User: The target is elongation factor 1-beta from a Candidatus Bathyarchaeota archaeon.

Target sequence: MILKYFYVYLLSVRLGGLRLAKVVVSLKIFPADINISLEELREKVKSALPSYASIYKFEEEPIAFGLVALIAHVVLPENKAGGVDEVEKSIQNLKDVSDIQTIMVRRV

Starting minibinder: DEERRRRRAFVRFAISFAEFLEENGAEDPEAIREFIAREAPEYLGDPVRDREIRRILTRYFREYGFSDEEIREIYRKALQ

Modelled complex:
Amino acid sequence: MILKYFYVYLLSVRLGGLRLAKVVVSLKIFPADINISLEELREKVKSALPSYASIYKFEEEPIAFGLVALIAHVVLPENKAGGVDEVEKSIQNLKDVSDIQTIMVRRV
Amino acid sequence: DEERRRRRAFVRFAISFAEFLEENGAEDPEAIREFIAREAPEYLGDPVRDREIRRILTRYFREYGFSDEEIREIYRKALQ
């Protein structure tokens, strides 16, 4: 009986802020080599993310000389202190990543 | 790793060129050739030692209107 009301209360508190603020970080990811499969790079990026972050979508952008950049739109909680930095670092540390550029950080 | 360093230097050149095109527009062939002639030697010393990278760069430089003699000079300057 009491546990049922406690559960309803907890659910209401979790849903009481129906606008759980999220941040989208848009990153341009430069492969370390033009021969790197962007499909494989996508999977490595997904696997490198912290558990609180996920991919909203990927895009591809031709750069120059046959180099194609991978654009990753990453969603994470706004209230995760240092979350954007951790996401950036996790991707930058990938062997197949030469450099990253932060295009945009926006609240959604 | 030397191969990784060469590939990163090539990528840095490609990024620098893409930034130039964004700032100056991709519609001025002479400005493009001047940028490549000026900047490529600064980036490409290590990359042009890689046969695959050299082949790719040569193909694209021809498309931008460089003669084979001009391309060889770019590579000579890059190598010292």

Advisor: All structures and binding effects here are computed, and only experiments could confirm them.

User: What does a step combining Phe13Tyr, Ala37Arg and Tyr60Asp do to the binder?

Advisor: It is predicted to bind much more weakly, so the starting design remains the baseline. Positions 13 and 60 still lie against target Phe65, but Asp60 lacks the tyrosine's hydrogen bond to the backbone of target Gly66. Position 37 makes no lasting contact either way. This step cannot separate the edits' effects.

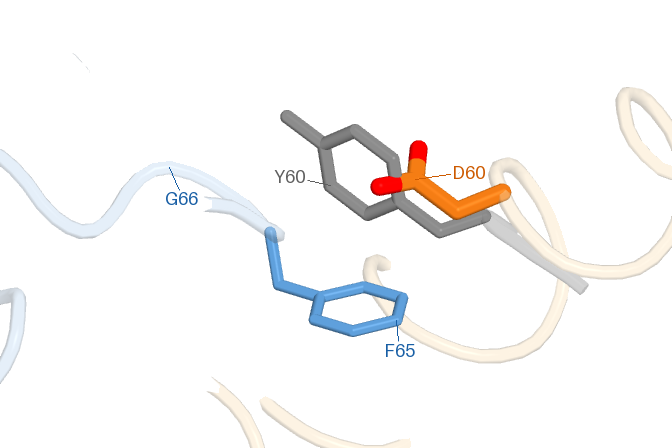
Tyr60Asp beside target Phe65 and Gly66, with the old side chain gray, the new one orange and target residues blue. Here and below, any dashes link polar atoms that lie close in one sampled model; the text goes by what most predictions agree on, which may be fewer bonds.

User: What about Phe10Val, in helix 1?

Advisor: Binding becomes far less likely, by the model. Phe10 rests against target Ile34 and Phe65, while valine holds neither, probably because it is too short to reach these hydrophobic partners.

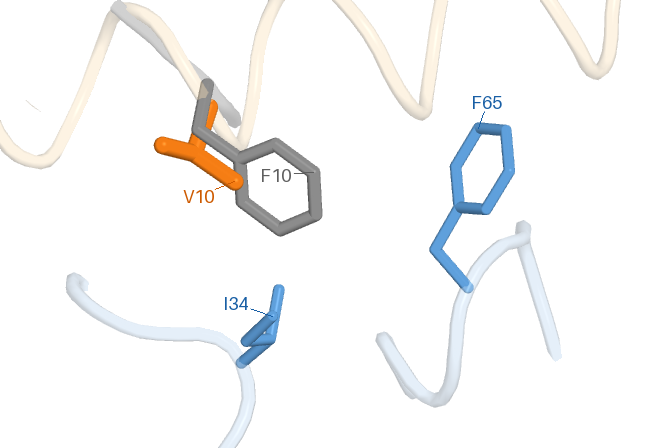
Phe10Val with target Ile34 and Phe65.

User: And Arg7Lys, Arg8Met and Phe17Ile together?

Advisor: Predicted binding is much weaker, with no reliable placement on the target. In the baseline, Arg7 forms a salt bridge with target Asp33, Arg8 hydrogen-bonds to the backbone of target Val97 and Ser98, and Phe17 covers target Ala64 and Phe65. Which change matters is unclear.

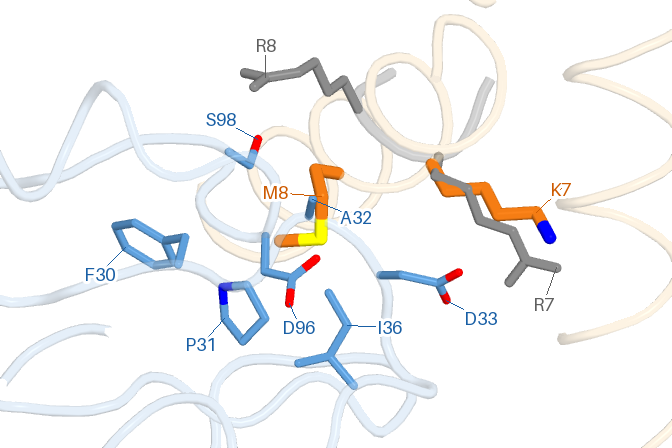
Arg7Lys and Arg8Met, overlaid on the baseline pose, near target Asp33 and Ser98.

User: What happens with Arg8Glu alone?

Advisor: The design is about as likely to bind, by the model, and the baseline stays. Glu8 gives up the backbone hydrogen bonds and only grazes target Ala32, while binder Glu22 gains a salt bridge to target Lys28. Arg8's bonds therefore look dispensable.

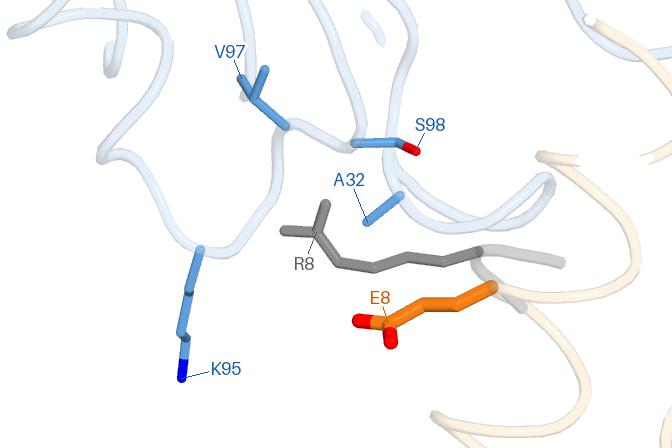
Arg8Glu with target Ala32, Val97 and Ser98.

User: How does Phe10Ile fare?

Advisor: It is predicted to bind more weakly. Isoleucine just brushes target Ile34 and misses target Phe65, suggesting that hydrophobicity is not enough without the ring's reach.

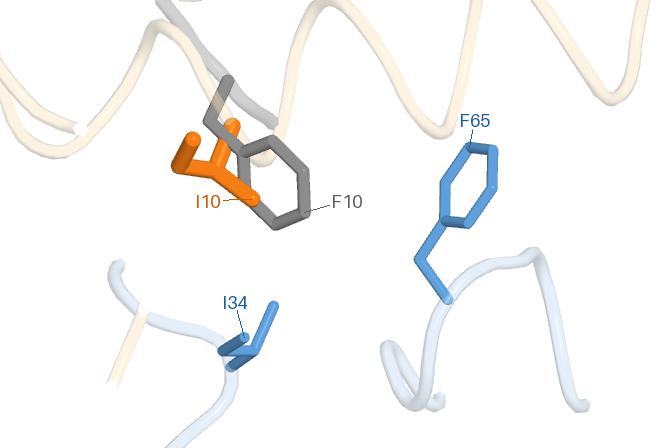
Phe10Ile with target Ile34 and Phe65.

User: Next, Arg7Met, Arg8Met and Ala14Leu?

Advisor: This variant is far less likely to bind, by the model, and its position is uncertain. Both arginines lose their charge, and a bulkier residue replaces Ala14, which sits against target Phe65. Crowding is plausible, but this step does not isolate it.

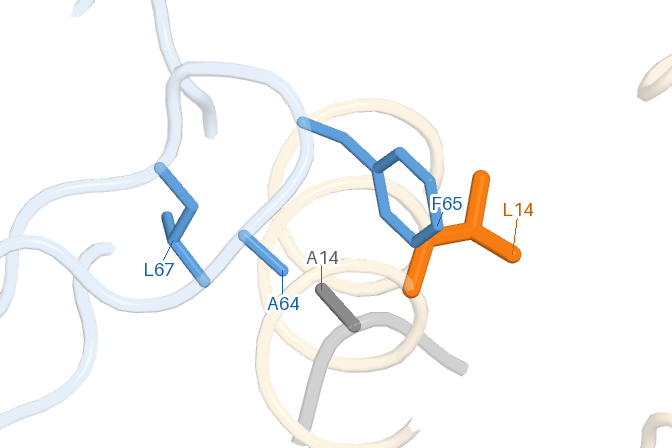
Ala14Leu, overlaid on the baseline pose, with target Ala64, Phe65 and Leu67.

User: What about Arg4Lys, Phe17Leu and Glu52Ala?

Advisor: Much weaker binding is predicted, without a dependable pose. Arg4 only skims target Lys95, so likelier causes are losing Phe17's ring on target Ala64 and Phe65, or Glu52's hydrogen bond to target Asn35.

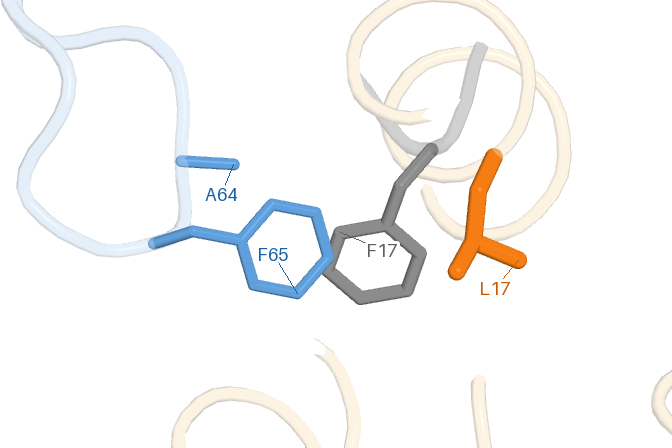
Phe17Leu with target Ala64 and Phe65.

User: And Phe10Ile with Glu52Gln and Tyr60Phe?

Advisor: The model makes binding far less likely and cannot place the binder with confidence. Phe10Ile already hurts alone. The other edits, which remove the charge near target Asn35 and the hydroxyl near target Gly66, may add to the damage.

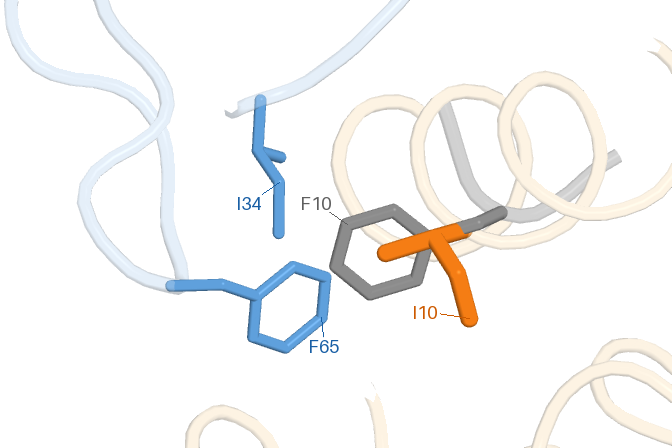
Phe10Ile, from the combined variant, with target Ile34 and Phe65.

User: What does Val11Arg do?

Advisor: The design is predicted to bind far more weakly, with no settled pose. Val11 nestles against target Leu67, and a long, charged side chain probably fits poorly in that nonpolar contact.

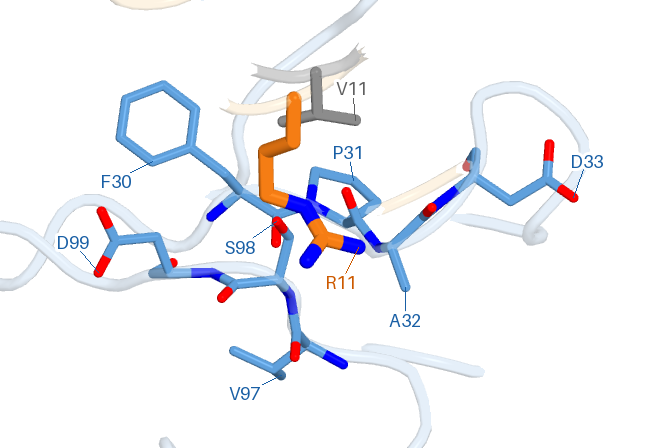
Val11Arg, overlaid on the baseline pose, near target Phe30, Asp33 and Asp99.

User: And Tyr60Asp by itself, in helix 3?

Advisor: It is predicted to bind more tightly and becomes the baseline. Asp60 still touches target Phe65, though the bond to target Gly66 goes. Binder Leu57 now reaches Phe65 as binder Ala14 leaves it, and binder Arg8 bonds to the backbone of target Lys95. The smaller residue may let the helices settle differently around the ring. The first step's loss thus seems to involve Phe13Tyr or Ala37Arg.

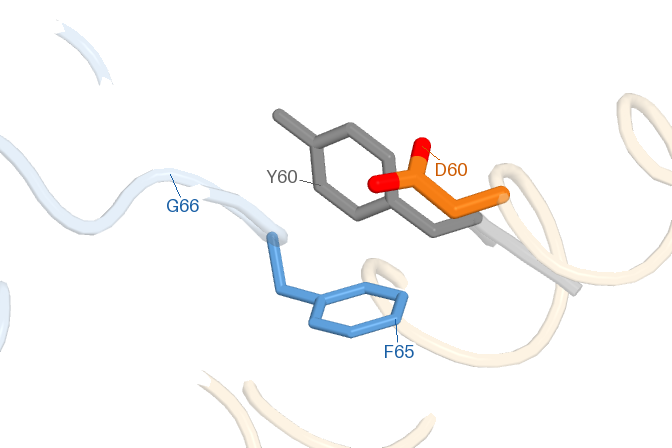
Tyr60Asp alone, with target Phe65 and Gly66.

User: On that baseline, what about Ala14Phe?

Advisor: Binding is far less likely, by the model, and no trustworthy pose emerges. Ala14 now fits against target Ala64 and Leu67, where a ring probably has no room.

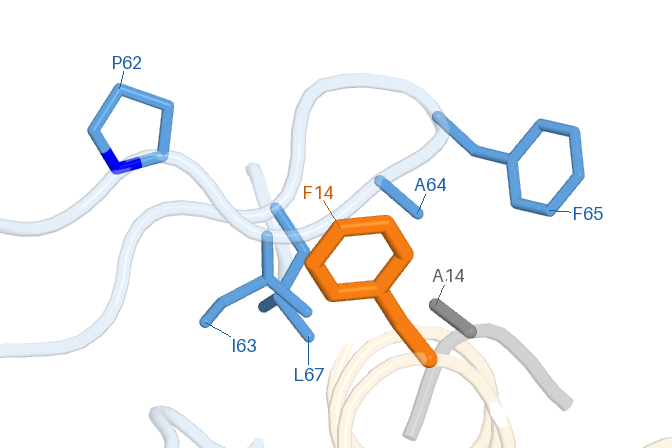
Ala14Phe, overlaid on the baseline pose, with target Ala64, Phe65 and Leu67.

User: And Ala14Trp?

Advisor: It too is predicted to bind much more weakly, with its placement unresolved. Tryptophan is larger still, supporting the idea that helix 1 needs a small residue here to approach the target.

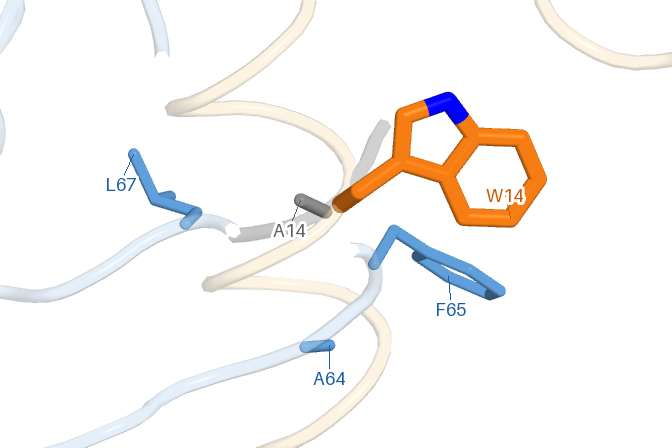
Ala14Trp, overlaid on the baseline pose, with target Ala64, Phe65 and Leu67.

User: What comes of Arg7Ala?

Advisor: The design is more likely to bind, by the model, and this edit joins the baseline. Alanine stays against target Asp33 without the salt bridge. The contacts do not explain the gain, though alanine favors helices, and exposed salt bridges often contribute little.

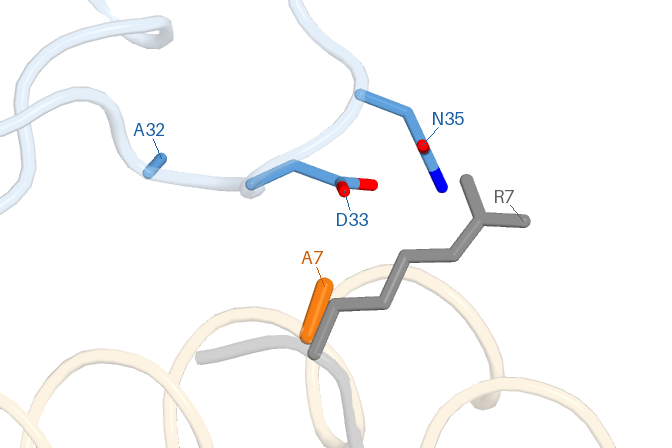
Arg7Ala with target Ala32, Asp33 and Asn35.

User: How about Glu3Lys?

Advisor: Predicted binding is essentially unchanged, so Glu3 stays. Neither side chain has a steady target partner, which probably explains why reversing the charge matters little.

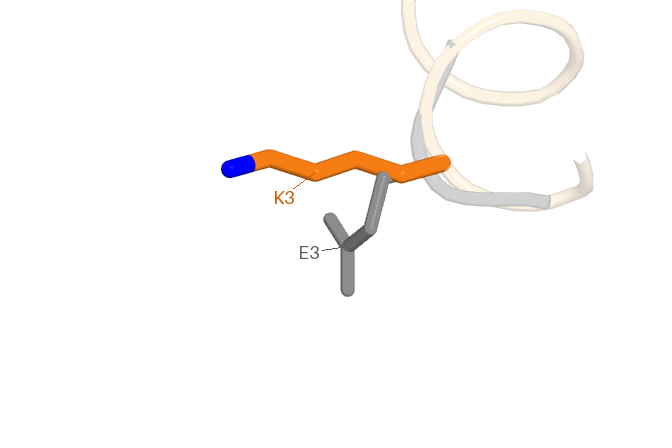
Glu3Lys, with no target residue close enough to draw.

User: What if Asp60Tyr restores the original residue?

Advisor: The model predicts weaker binding, so Asp60 is kept. Tyrosine regains its bond to target Gly66, but binder Ile56 and Leu57 lose touch with target Phe65. Packing around that ring seems worth more than the hydrogen bond.

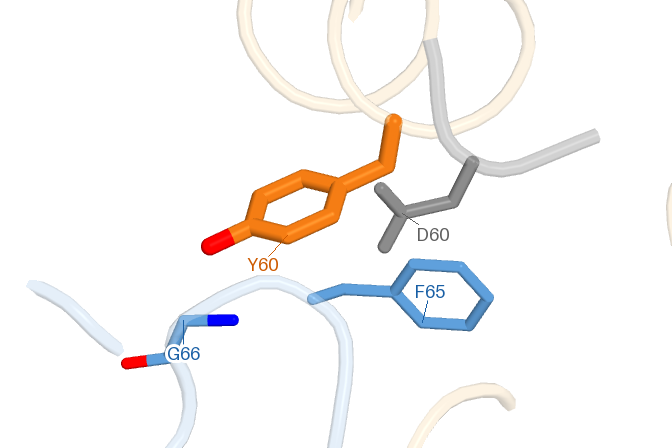
Asp60Tyr with target Phe65 and Gly66.

User: And Phe13Tyr, Leu21Val and Ile53Lys?

Advisor: Together they make binding far less likely, by the model. Lys53 gains a salt bridge to target Asp33 and touches target Ile34, while binder Glu52 loses its bond to target Asn35. Position 21 stays off the target, and Tyr13 still meets target Phe65. The contacts offer no clear cause, though Phe13Tyr is suspect because it also appears in the first step.

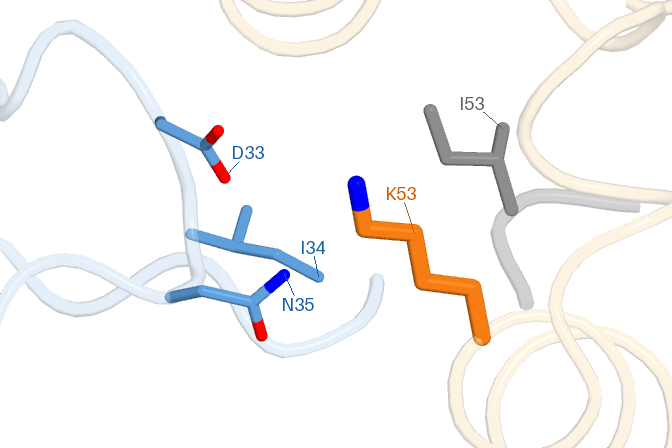
Ile53Lys with target Asp33, Ile34 and Asn35.

User: What about Arg12Lys, Ala18Gly and Ile53Tyr?

Advisor: This combination is predicted to bind more tightly, and all three edits enter the baseline. Tyr53 lies against target Ile34, where isoleucine had no steady contact. Lys12 drops a faint contact with target Ser98, and Gly18, like alanine, just grazes target Ile63. Binder Glu22 gains a salt bridge to target Lys28, while binder Glu52 lets go of target Asn35. The new aromatic packing may help, but no edit is tested alone.

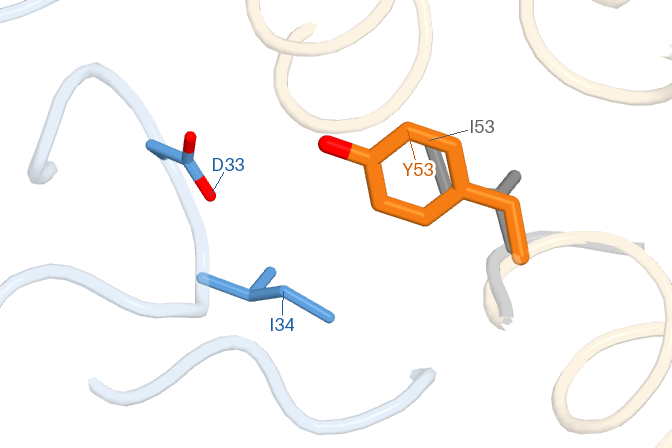
Ile53Tyr with target Asp33 and Ile34.

User: With Tyr53 in place, how does Phe10Val do?

Advisor: Predicted binding is again much weaker. Valine hardly reaches target Ile34 and loses target Phe65, so Tyr53 apparently cannot stand in for Phe10.

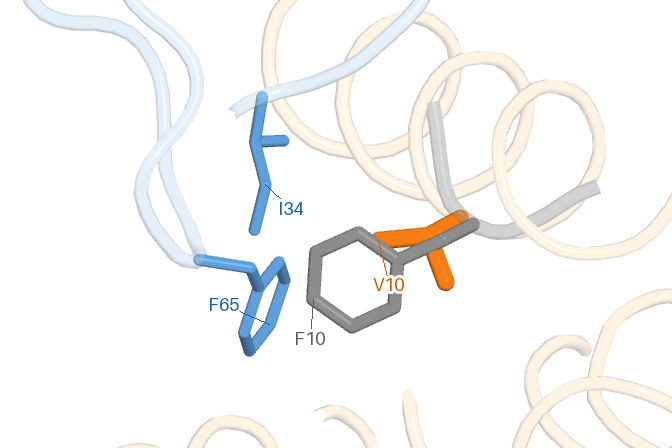
Phe10Val on the updated baseline, with target Ile34 and Phe65.

User: And Arg8Lys, Phe10Leu and Glu22Ala?

Advisor: The variant is far less likely to bind, by the model. Leu10 keeps target Ile34 but loses target Phe65, Ala22 cannot form the salt bridge to target Lys28, and Lys8, like arginine, only skims target Ala32. Losing Phe65 fits the other position 10 results, though the blame may be shared.

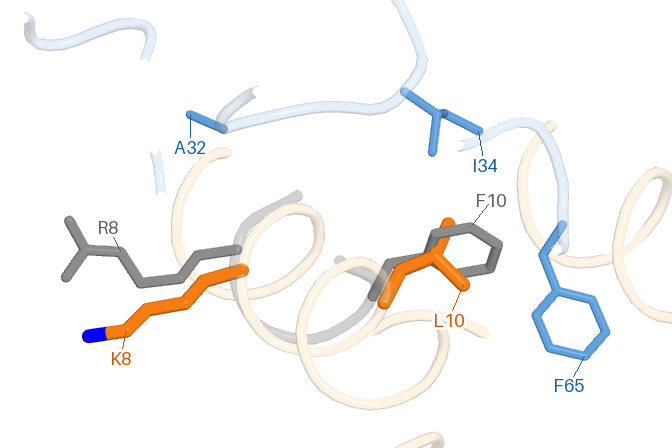
Phe10Leu and Arg8Lys with target Ala32, Ile34 and Phe65.

User: Which design is best overall?

Advisor: The baseline carrying Arg7Ala, Arg12Lys, Ala18Gly, Ile53Tyr and Tyr60Asp. It is predicted to bind much more tightly than the starting design, with a confidently modelled interface.

Final sequence: DEERRRARAFVKFAISFGEFLEENGAEDPEAIREFIAREAPEYLGDPVRDREYRRILTRDFREYGFSDEEIREIYRKALQ

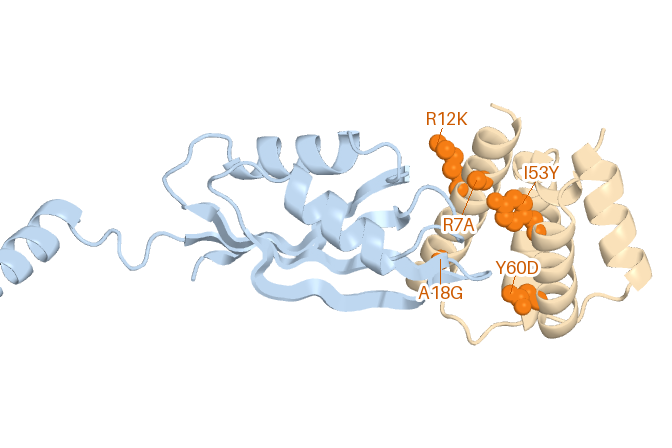
The final complex, with the target pale blue, the binder pale orange and side chains that differ from the start as orange spheres.

User: What does this target want from a binder?

Advisor: The predictions favor a largely hydrophobic enclosure for target Phe65, formed by binder Phe10, Phe13 and Phe17 from helix 1 and Ile56, Leu57, Asp60, Phe61 and Tyr64 from helix 3. Binder position 10 does best with phenylalanine, which spans target Ile34 and Phe65. Val11 and a small Ala14 suit the surface at target Leu67, while binder Ile15 covers target Phe30 and binder Tyr53 adds contact with target Ile34.

Polar bonds appear less decisive. The binder's Glu19 bonds to target Gln101 and its Glu22 to target Lys28, but neither is tested alone, and Ala7 and Asp60 beat larger residues that make extra bonds. The predictions argue against smaller aliphatic residues at binder position 10, arginine at 11, bulk at 14 and, less certainly, replacing Phe13 or Phe17.